Researcher: The surface this antibody Fv covers is a largely helical face of a DUF2007 domain-containing protein from Methylocystaceae.

The target sequence is: MQEILRSNDAVLLSFVQATLTAEGVEHMVVDANMSVMQGSLGILAARVLVPDDQEARARRVLSESGIAHELRPPTP

The starting heavy chain (HC) and light chain (LC) are: VH: QVQLVQSGAEVKKPGSSVKVSCKASGGDFNKYIVSWVRQAPGQGLEWMGGIILLDGFANYAQKFQGRVTITADESTSTAYMELSSLRSEDTAVYYCARPRLRLRFRKQIWGQGTMVTVSS VL: DIQMTQSPSTLSASVGDRVTITCRASRDIYKLLAWYQQKPGKAPKLLIYLASKLQSGVPSRFSGSGSGTEFTLTISSLQPDDFATYYCQQYFYYLSWTFGGGTKVEIK

Computed backbone of the complex, before any changes:
Amino acid sequence: MQEILRSNDAVLLSFVQATLTAEGVEHMVVDANMSVMQGSLGILAARVLVPDDQEARARRVLSESGIAHELRPPTP
Amino acid sequence: QVQLVQSGAEVKKPGSSVKVSCKASGGDFNKYIVSWVRQAPGQGLEWMGGIILLDGFANYAQKFQGRVTITADESTSTAYMELSSLRSEDTAVYYCARPRLRLRFRKQIWGQGTMVTVSS
Amino acid sequence: DIQMTQSPSTLSASVGDRVTITCRASRDIYKLLAWYQQKPGKAPKLLIYLASKLQSGVPSRFSGSGSGTEFTLTISSLQPDDFATYYCQQYFYYLSWTFGGGTKVEIK
């Protein structure tokens, strides 16, 4: 699973999920704060994860839909 | 074939509201986005807002904030646009549209348009 | 808000002419720009997306170019079917569109 986007913008997350669902790209959304120490700020951000073999497909679909600047750079 | 079918023409008085429907055929279509665009007679295209059908999140053009409400009913594959406090300047054809996508839905789909006339 | 300035507003041309329509964005929108054709009484028809990609079924005499803030729609040899109004449209932000003011292409 590769993280392609992280945001606390509910509308952006909704747009990403709707776009990937409509295009038949597998994905999941998880709370990014699950790995962060609780009690610091209380700000929750969600992570959008895709299977490794669908990462390029997901990035192409999303970048053409007007959110290329929101995508997390690929990890080496 | 996927189609967007809109409700019929309406004649409204100033100060009233109008609610236009946009019904989609096809299951995949109702899981995406519907955008609303209007066009006054002899004028250009004007985006009003849109809705993400998956969870009902809507966004509106600043000009229409406070007067427009866009909703959807996933069970009937229907989107709605309601414009309140109507004025004569709101006389226009109102369109719904589904944007194209890279892999699926490679055609942008438009409804046939709904004429809304606001007159005393 | 991203403003789209389209020029000219009206263009008179003859069949066979090369027609050029321009669109300027108030900020860098990369290549996230579309071009539409609209005839009276009809919904708009998508011609070009991603600034330069031709929509399926659109004649090859239509082409688009540009990136950033300046964009051009070109009709290489105007045909009778091409007398219509043309609009540019940005889709740089999700769920947010802006149309240009339109260019009416009329027969000379």
């Amino acid at each position: 699973m590769q993280e392609i986007l992280r945001s606390n913008d509910a509308v952006l997350l909704s747009f990403v999920q709707a776009t990937l669902t409509a295009e038949g790209v597998e994905h999941m959304v998880v709370d990014a704060n699950m790995s962060v120490m609780q009690g610091s700020l209380g700000i929750l951000a969600a992570r959008v994860l895709v299977p490794d073999d669908q990462e390029a497909r997901a990035r192409r679909v999303l970048s053409e839909s007007g959110i290329a600047h929101e995508l997390r750079p690929p990890t080496p | 074939q996927v189609q967007l079918v809109q409700s019929g023409a309406e004649v409204k008085k100033p100060g009233s509201s109008v609610k236009v429907s946009c019904k989609a055929s096809g299951g995949d279509f109702n899981k995406y986005i519907v955008s609303w665009v209007r066009q006054a007679p002899g004028q250009g295209l004007e985006w009003m807002g849109g809705i993400i059908l998956l969870d009902g999140f809507a966004n509106y053009a600043q000009k229409f904030q406070g007067r427009v409400t866009i909703t959807a009913d996933e069970s009937t594959s229907t989107a709605y646009m309601e414009l309140s406090s109507l004025r004569s300047e709101d006389t226009a054809v109102y369109y719904c549209a589904r944007p194209r996508l890279r892999l699926r839905f490679r055609k942008q789909i438009w409804g046939q348009g709904t004429m809304v006339t606001v007159s005393s | 808000d991203i403003q789209m300035t389209q020029s000219p507003s009206t263009l008179s041309a003859s069949v066979g002419d090369r027609v050029t329509i321009t669109c300027r964005a108030s900020r860098d929108i990369y290549k996230l720009l579309a071009w539409y054709q609209q005839k009276p009484g009809k919904a708009p028809k998508l011609l070009i997306y991603l600034a330069s990609k031709l929509q399926s079924g659109v004649p090859s005499r239509f082409s688009g170019s540009g990136s950033g803030t300046e964009f051009t729609l070109t009709i290489s040899s105007l045909q009778p079917d091409d007398f219509a109004t043309y609009y540019c449209q940005q889709y740089f932000y999700y769920l947010s569109w802006t149309f240009g003011g339109g260019t009416k292409v009329e027969i000379k």

Modeller: All structures and changes in binding here are computed, not measured. Numbering runs sequentially along each chain; binder residues carry HC or LC, and the rest are the target's. Initially, the HC lies along the helix bearing S14, F15 and A18, and its third loop reaches E23, V61 and E64. The LC covers V11, L12 and G66.

Researcher: Does LC L32→V bind less or more avidly than the starting design?

Modeller: Much less avidly, by prediction. The leucine rests against E64 and G66, whereas the variant has no reliable pose. The shorter, branched valine may not reach that edge.

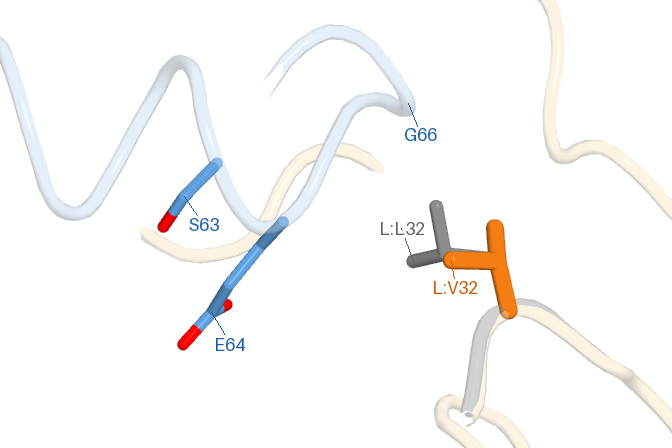
LC L32→V overlaid on the earlier pose near E64 and G66, with the old side chain gray, the new one orange and target residues blue. These views use one predicted model apiece and draw its polar contacts as dashes; a bond that most other predictions lack is treated as absent in the text.

Researcher: After HC D55→L + HC F57→N, does the binder attach better?

Modeller: No, it is predicted to attach far less well. The aspartate hydrogen-bonds to S14, and the phenylalanine covers A10, V11 and S14. The variant cannot be placed confidently, perhaps because leucine cannot make that bond and asparagine offers little hydrophobic cover.

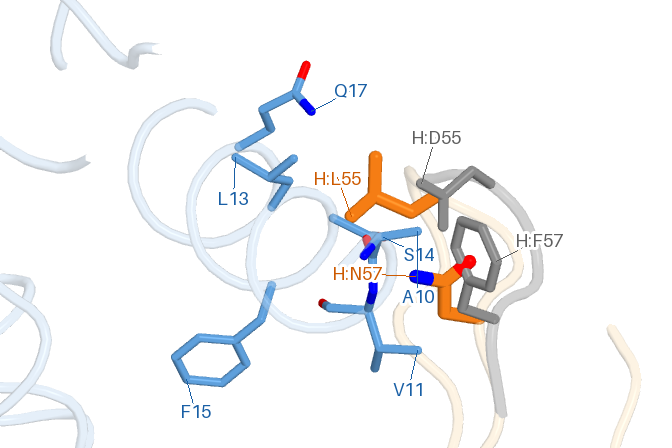
HC D55→L + HC F57→N overlaid on the earlier pose near A10, V11 and S14.

Researcher: How does HC L101→N + HC L103→Y alter recognition?

Modeller: Predicted recognition worsens sharply. Both leucines touch E23, and HC L103 also meets R57 and V61. With no dependable new pose, either added polarity or added bulk could be responsible.

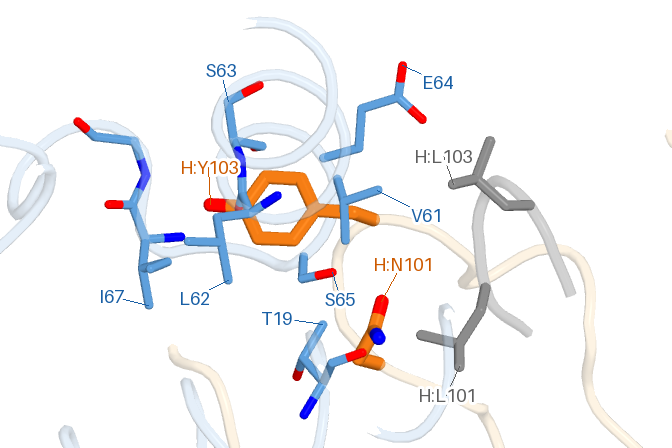
HC L101→N + HC L103→Y overlaid on the earlier pose near T19, V61 and E64.

Researcher: What follows from HC Y32→F + HC L101→V + HC F105→I?

Modeller: Decline, and a large one in the model. The original side chains lie against A18, T19, A22 and E23. The replacements are hydrophobic yet give no clear pose, so shape may matter here.

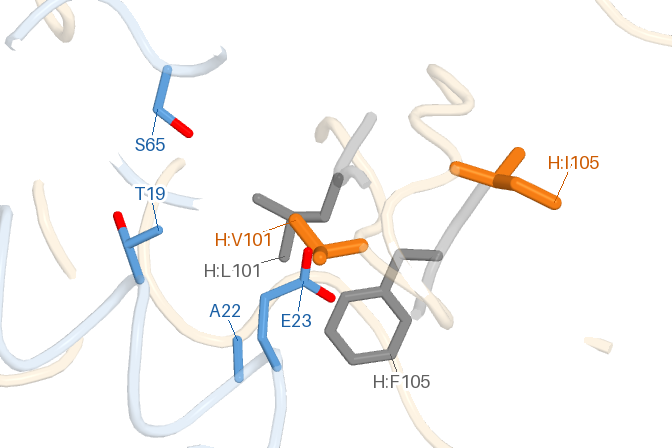
HC L101→V + HC F105→I overlaid on the earlier pose near T19, A22 and E23.

Researcher: Where does HC L54→Y + LC L32→K + LC Y94→V stand?

Modeller: Far behind the starting design in predicted binding. HC L54 touches Q17 and A18, LC L32 touches E64 and G66, and LC Y94 covers V11, L12, F15 and I67 while bonding to D9. The new pose is uncertain, and no single mutation can be blamed.

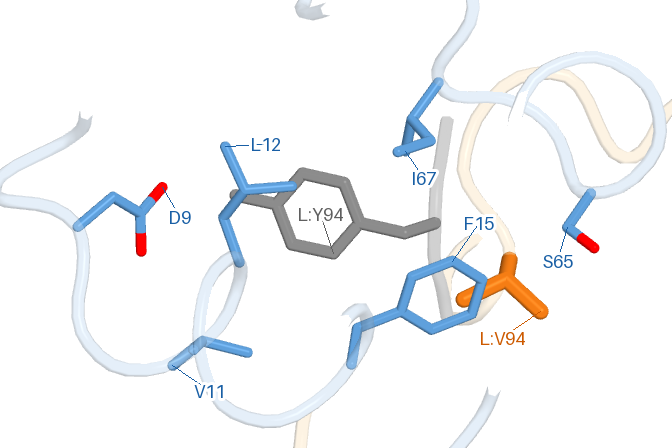
LC Y94→V overlaid on the earlier pose near V11, L12 and F15.

Researcher: Does HC D55→N + HC L103→H + LC F92→Y bind less or more avidly?

Modeller: More avidly, as modelled, making it the running best. HC N55 keeps the S14 hydrogen bond without a charge. HC H103 leaves E23, R57 and V61 to bond backbone to backbone with E64, and LC Y92 settles against H69, which phenylalanine only grazed. The pose also shifts, bringing HC L101 onto F15 and A18, so the gain belongs to the whole set.

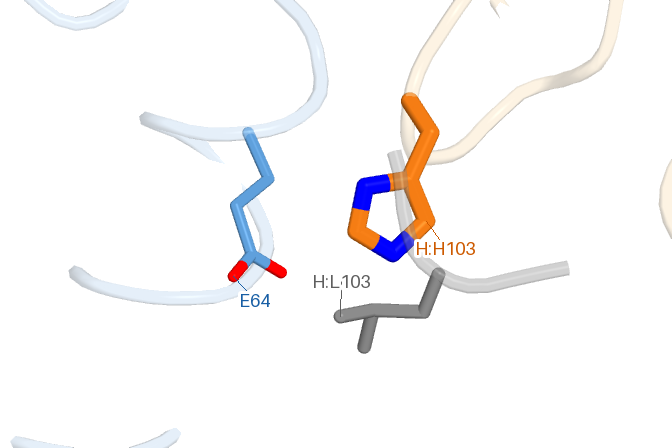
HC L103→H beside E64, with the old binder overlaid on the new pose.

Researcher: Does the binder attach better after LC Y93→H?

Modeller: Yes, it is predicted to, and this mutation is kept. The tyrosine has no stable contact, while histidine reaches V11 and neighbouring LC Y94 gains a bond to D9. The smaller ring may let this loop sit closer.

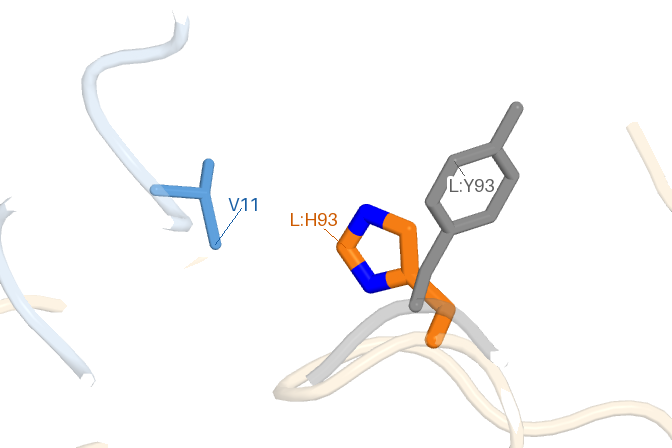
LC Y93→H beside V11.

Researcher: How does HC H103→L + LC L32→W alter recognition?

Modeller: It worsens greatly in the prediction. Tryptophan keeps the G66 contact and adds a hydrogen bond to its backbone, but leucine loses the histidine's backbone bond with E64, and LC Y94 lets go of D9. The new bond apparently cannot offset the other changes.

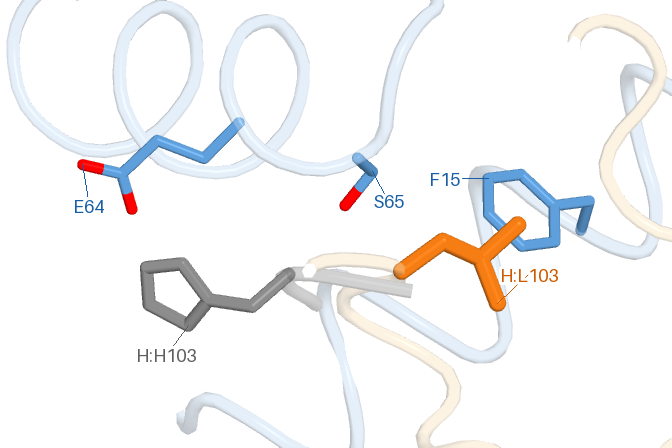
HC H103→L near F15, E64 and S65.

Researcher: What is the verdict on HC H103→R + LC Y30→D?

Modeller: Decline, predicted to be steep. Arginine might seem suited to acidic E64, yet it finds no lasting contact where histidine had one. Aspartate only brushes H69, against which the tyrosine ring rested.

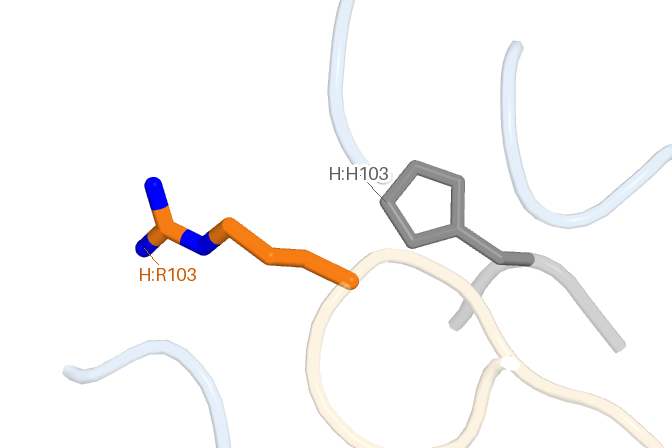
HC H103→R, with the old binder overlaid on the new pose.

Researcher: Where does HC L54→N + LC Y30→H stand against the running best?

Modeller: Far behind, computationally, with no trustworthy pose. HC L54 now covers A18, T21 and A22, and LC Y30 meets H69. Polar asparagine is probably a poor match for that methyl-rich patch, though its effect is not isolated.

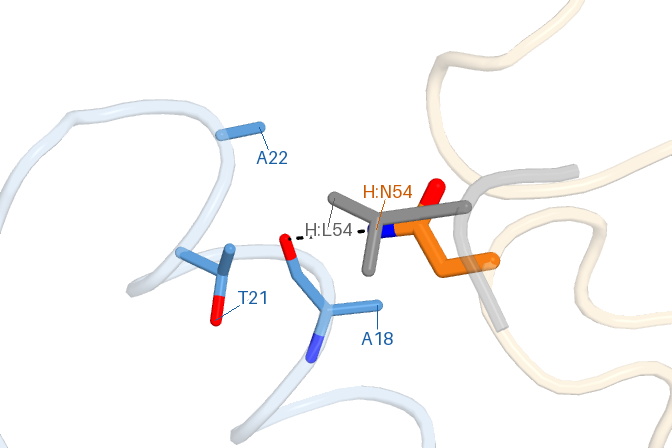
HC L54→N near A18, T21 and A22.

Researcher: Does HC R100→H + LC L95→I bind less or more avidly?

Modeller: More avidly, the model predicts, and both are carried forward. Their own contacts explain little: histidine skims E23 where arginine had no steady partner, and isoleucine touches V11 more lightly than leucine. Rearrangement may matter more, since HC R102 gains a backbone bond with S65 and LC Y94 bonds to E70, even as HC H103 loses its E64 bond.

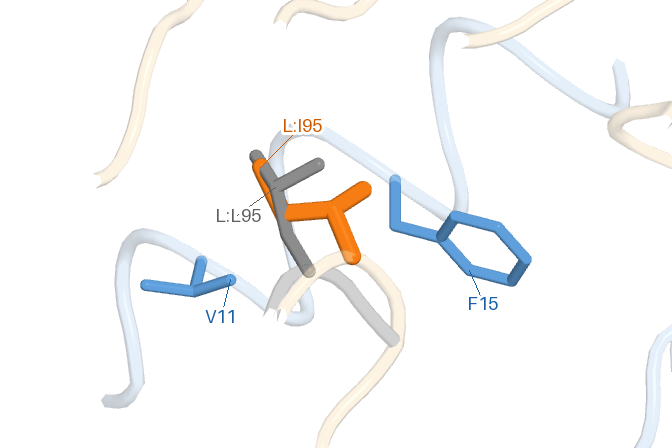
LC L95→I near V11 and F15.

Researcher: After HC L101→S + HC H103→N, does it attach better?

Modeller: No, predicted attachment is far poorer and the pose is unresolved. HC H103 hardly meets E64 by now, but HC L101 lies across F15, A18 and T19. Losing that hydrophobic cover to a small serine is the likelier cause.

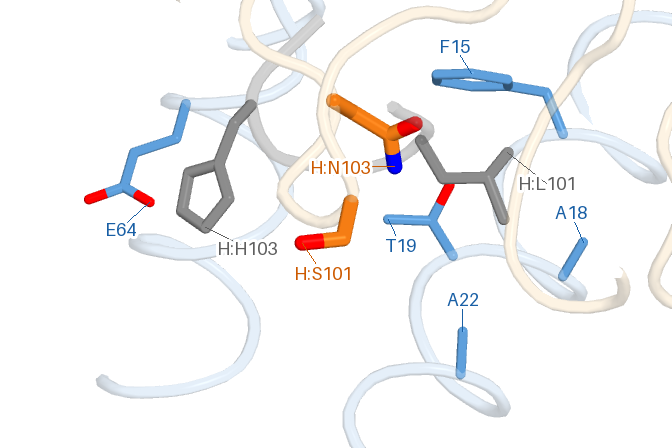
HC L101→S + HC H103→N overlaid on the earlier pose near F15, A18, T19 and E64.

Researcher: How does LC Y92→G + LC H93→Y alter recognition?

Modeller: Predicted recognition is about unchanged, so the running best stays. Glycine gives up H69, while tyrosine retains V11 and adds a hydrogen bond to D9. These may cancel, and histidine is evidently not the only workable ring at LC 93.

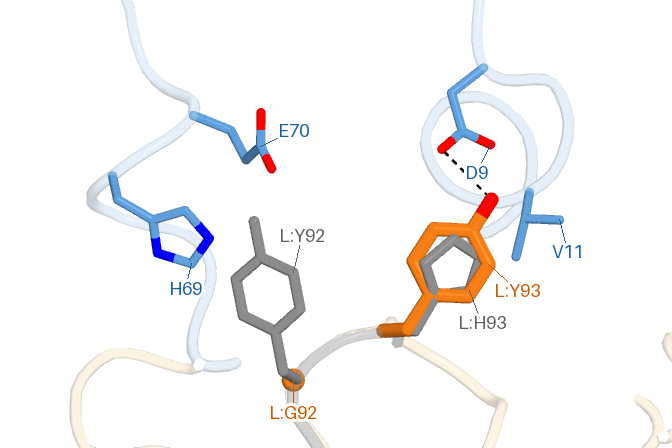
LC Y92→G + LC H93→Y near D9, V11 and H69.

Researcher: What does HC I52→V + HC R102→I bring?

Modeller: Decline, a large one by prediction. HC I52 covers S14, F15 and A18, whereas valine just grazes A18. HC I102 still touches E23, V61 and E64, but lacks arginine's salt bridges to the glutamates and its backbone bond with S65. Lost reach and lost charge could both contribute.

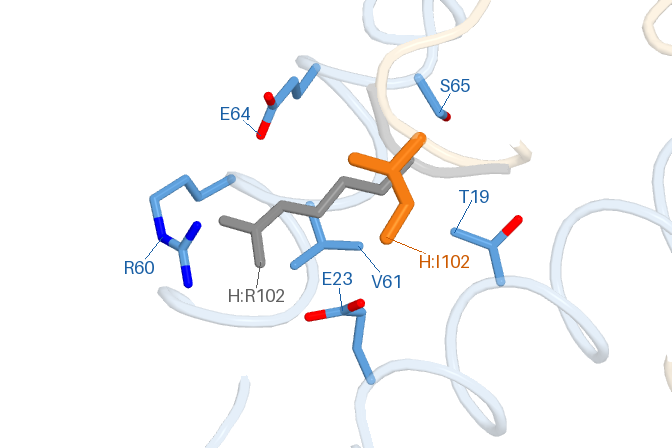
HC R102→I near E23, V61, E64 and S65.

Researcher: Where does LC Y30→D + LC L32→W stand?

Modeller: Behind the running best in predicted binding. Aspartate loses the H69 contact, and tryptophan merely touches G66 as leucine does. Bonds shuffle nearby and HC R104 leaves F15, so the extra bulk seems to buy nothing.

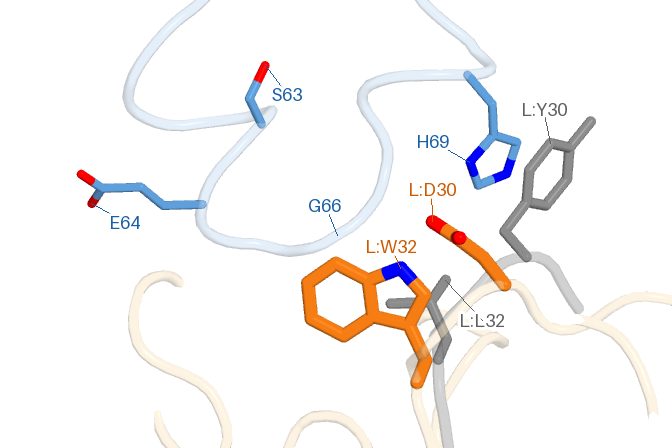
LC Y30→D + LC L32→W near G66 and H69.

Researcher: Does LC Y91→L + LC Y94→V bind less or more avidly?

Modeller: More avidly in the model, and it becomes the running best. Neither residue at LC 91 holds a contact. LC V94 keeps L12 and F15 but gives up V11, I67 and the E70 bond, while HC F105 gains S65 and G66, and LC I95 settles on V11. Smaller side chains may let the neighbouring loops close in. The same valine appeared in an earlier candidate that fared badly, so context seems to matter.

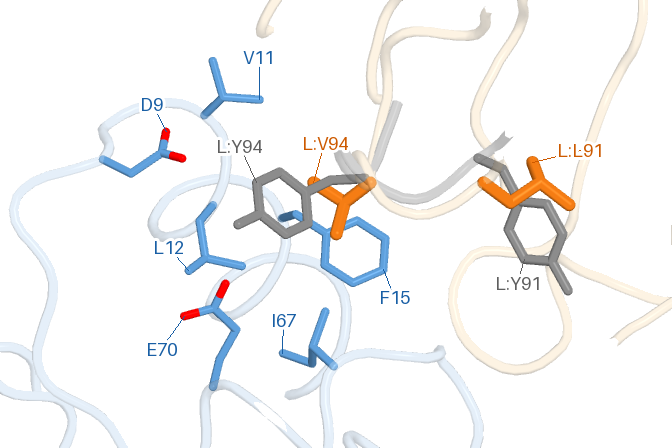
LC Y91→L + LC Y94→V near V11, L12 and F15.

Researcher: Does it attach better after HC F57→I + HC L101→E?

Modeller: No, it is expected to attach far less well. Isoleucine keeps V11 but loses S14. Glutamate abandons F15, A18 and T19 and brings its negative charge near E23, which probably repels it.

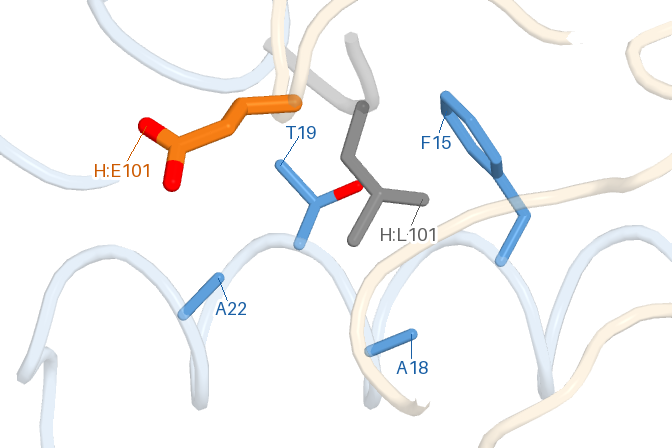
HC L101→E near F15, A18 and T19.

Researcher: How does LC Y30→R + LC I95→L alter recognition?

Modeller: Computed recognition stays about the same, and neither is kept. Arginine rests on H69 as tyrosine does, and leucine preserves the V11 contact. Reaching H69 may matter more than having a ring.

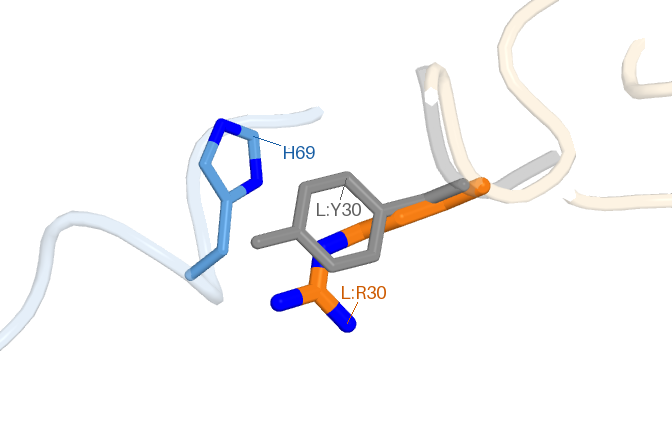
LC Y30→R beside H69.

Researcher: Which design is best overall?

Modeller: The candidate that adds LC Y91→L + LC Y94→V. It also carries HC D55→N + HC R100→H + HC L103→H + LC F92→Y + LC Y93→H + LC L95→I. Its modelled interface is confident, and its predicted binding is far better than the start's.

Its sequence is: VH: QVQLVQSGAEVKKPGSSVKVSCKASGGDFNKYIVSWVRQAPGQGLEWMGGIILLNGFANYAQKFQGRVTITADESTSTAYMELSSLRSEDTAVYYCARPHLRHRFRKQIWGQGTMVTVSS VL: DIQMTQSPSTLSASVGDRVTITCRASRDIYKLLAWYQQKPGKAPKLLIYLASKLQSGVPSRFSGSGSGTEFTLTISSLQPDDFATYYCQQLYHVISWTFGGGTKVEIK

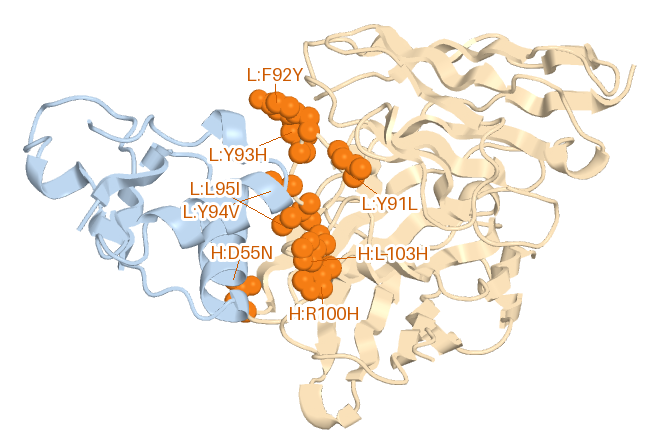
The final complex, with the target pale blue, the binder pale orange and side chains that differ from the start as orange spheres.

Researcher: What does this target want from a binder?

Modeller: The predictions favor hydrophobic cover around F15, from HC I33, HC I52, HC L101 and LC V94, flanked by HC L54 on T21 and A22 and by HC F57 and LC I95 on V11. They favor a hydrogen-bonding side chain at HC 55 for S14, and a positive one at HC 102 between E23 and E64. HC R104 and HC F105 hold the stretch around S65, while tyrosine or arginine at LC 30 reaches H69.

They disfavor shortening or adding polarity to the hydrophobic HC core, placing acids at HC 101 or LC 30, and replacing LC L32 or HC H103. Most mutations come in groups, so these preferences are largely inferred, and only LC L32→V and LC Y93→H are seen alone.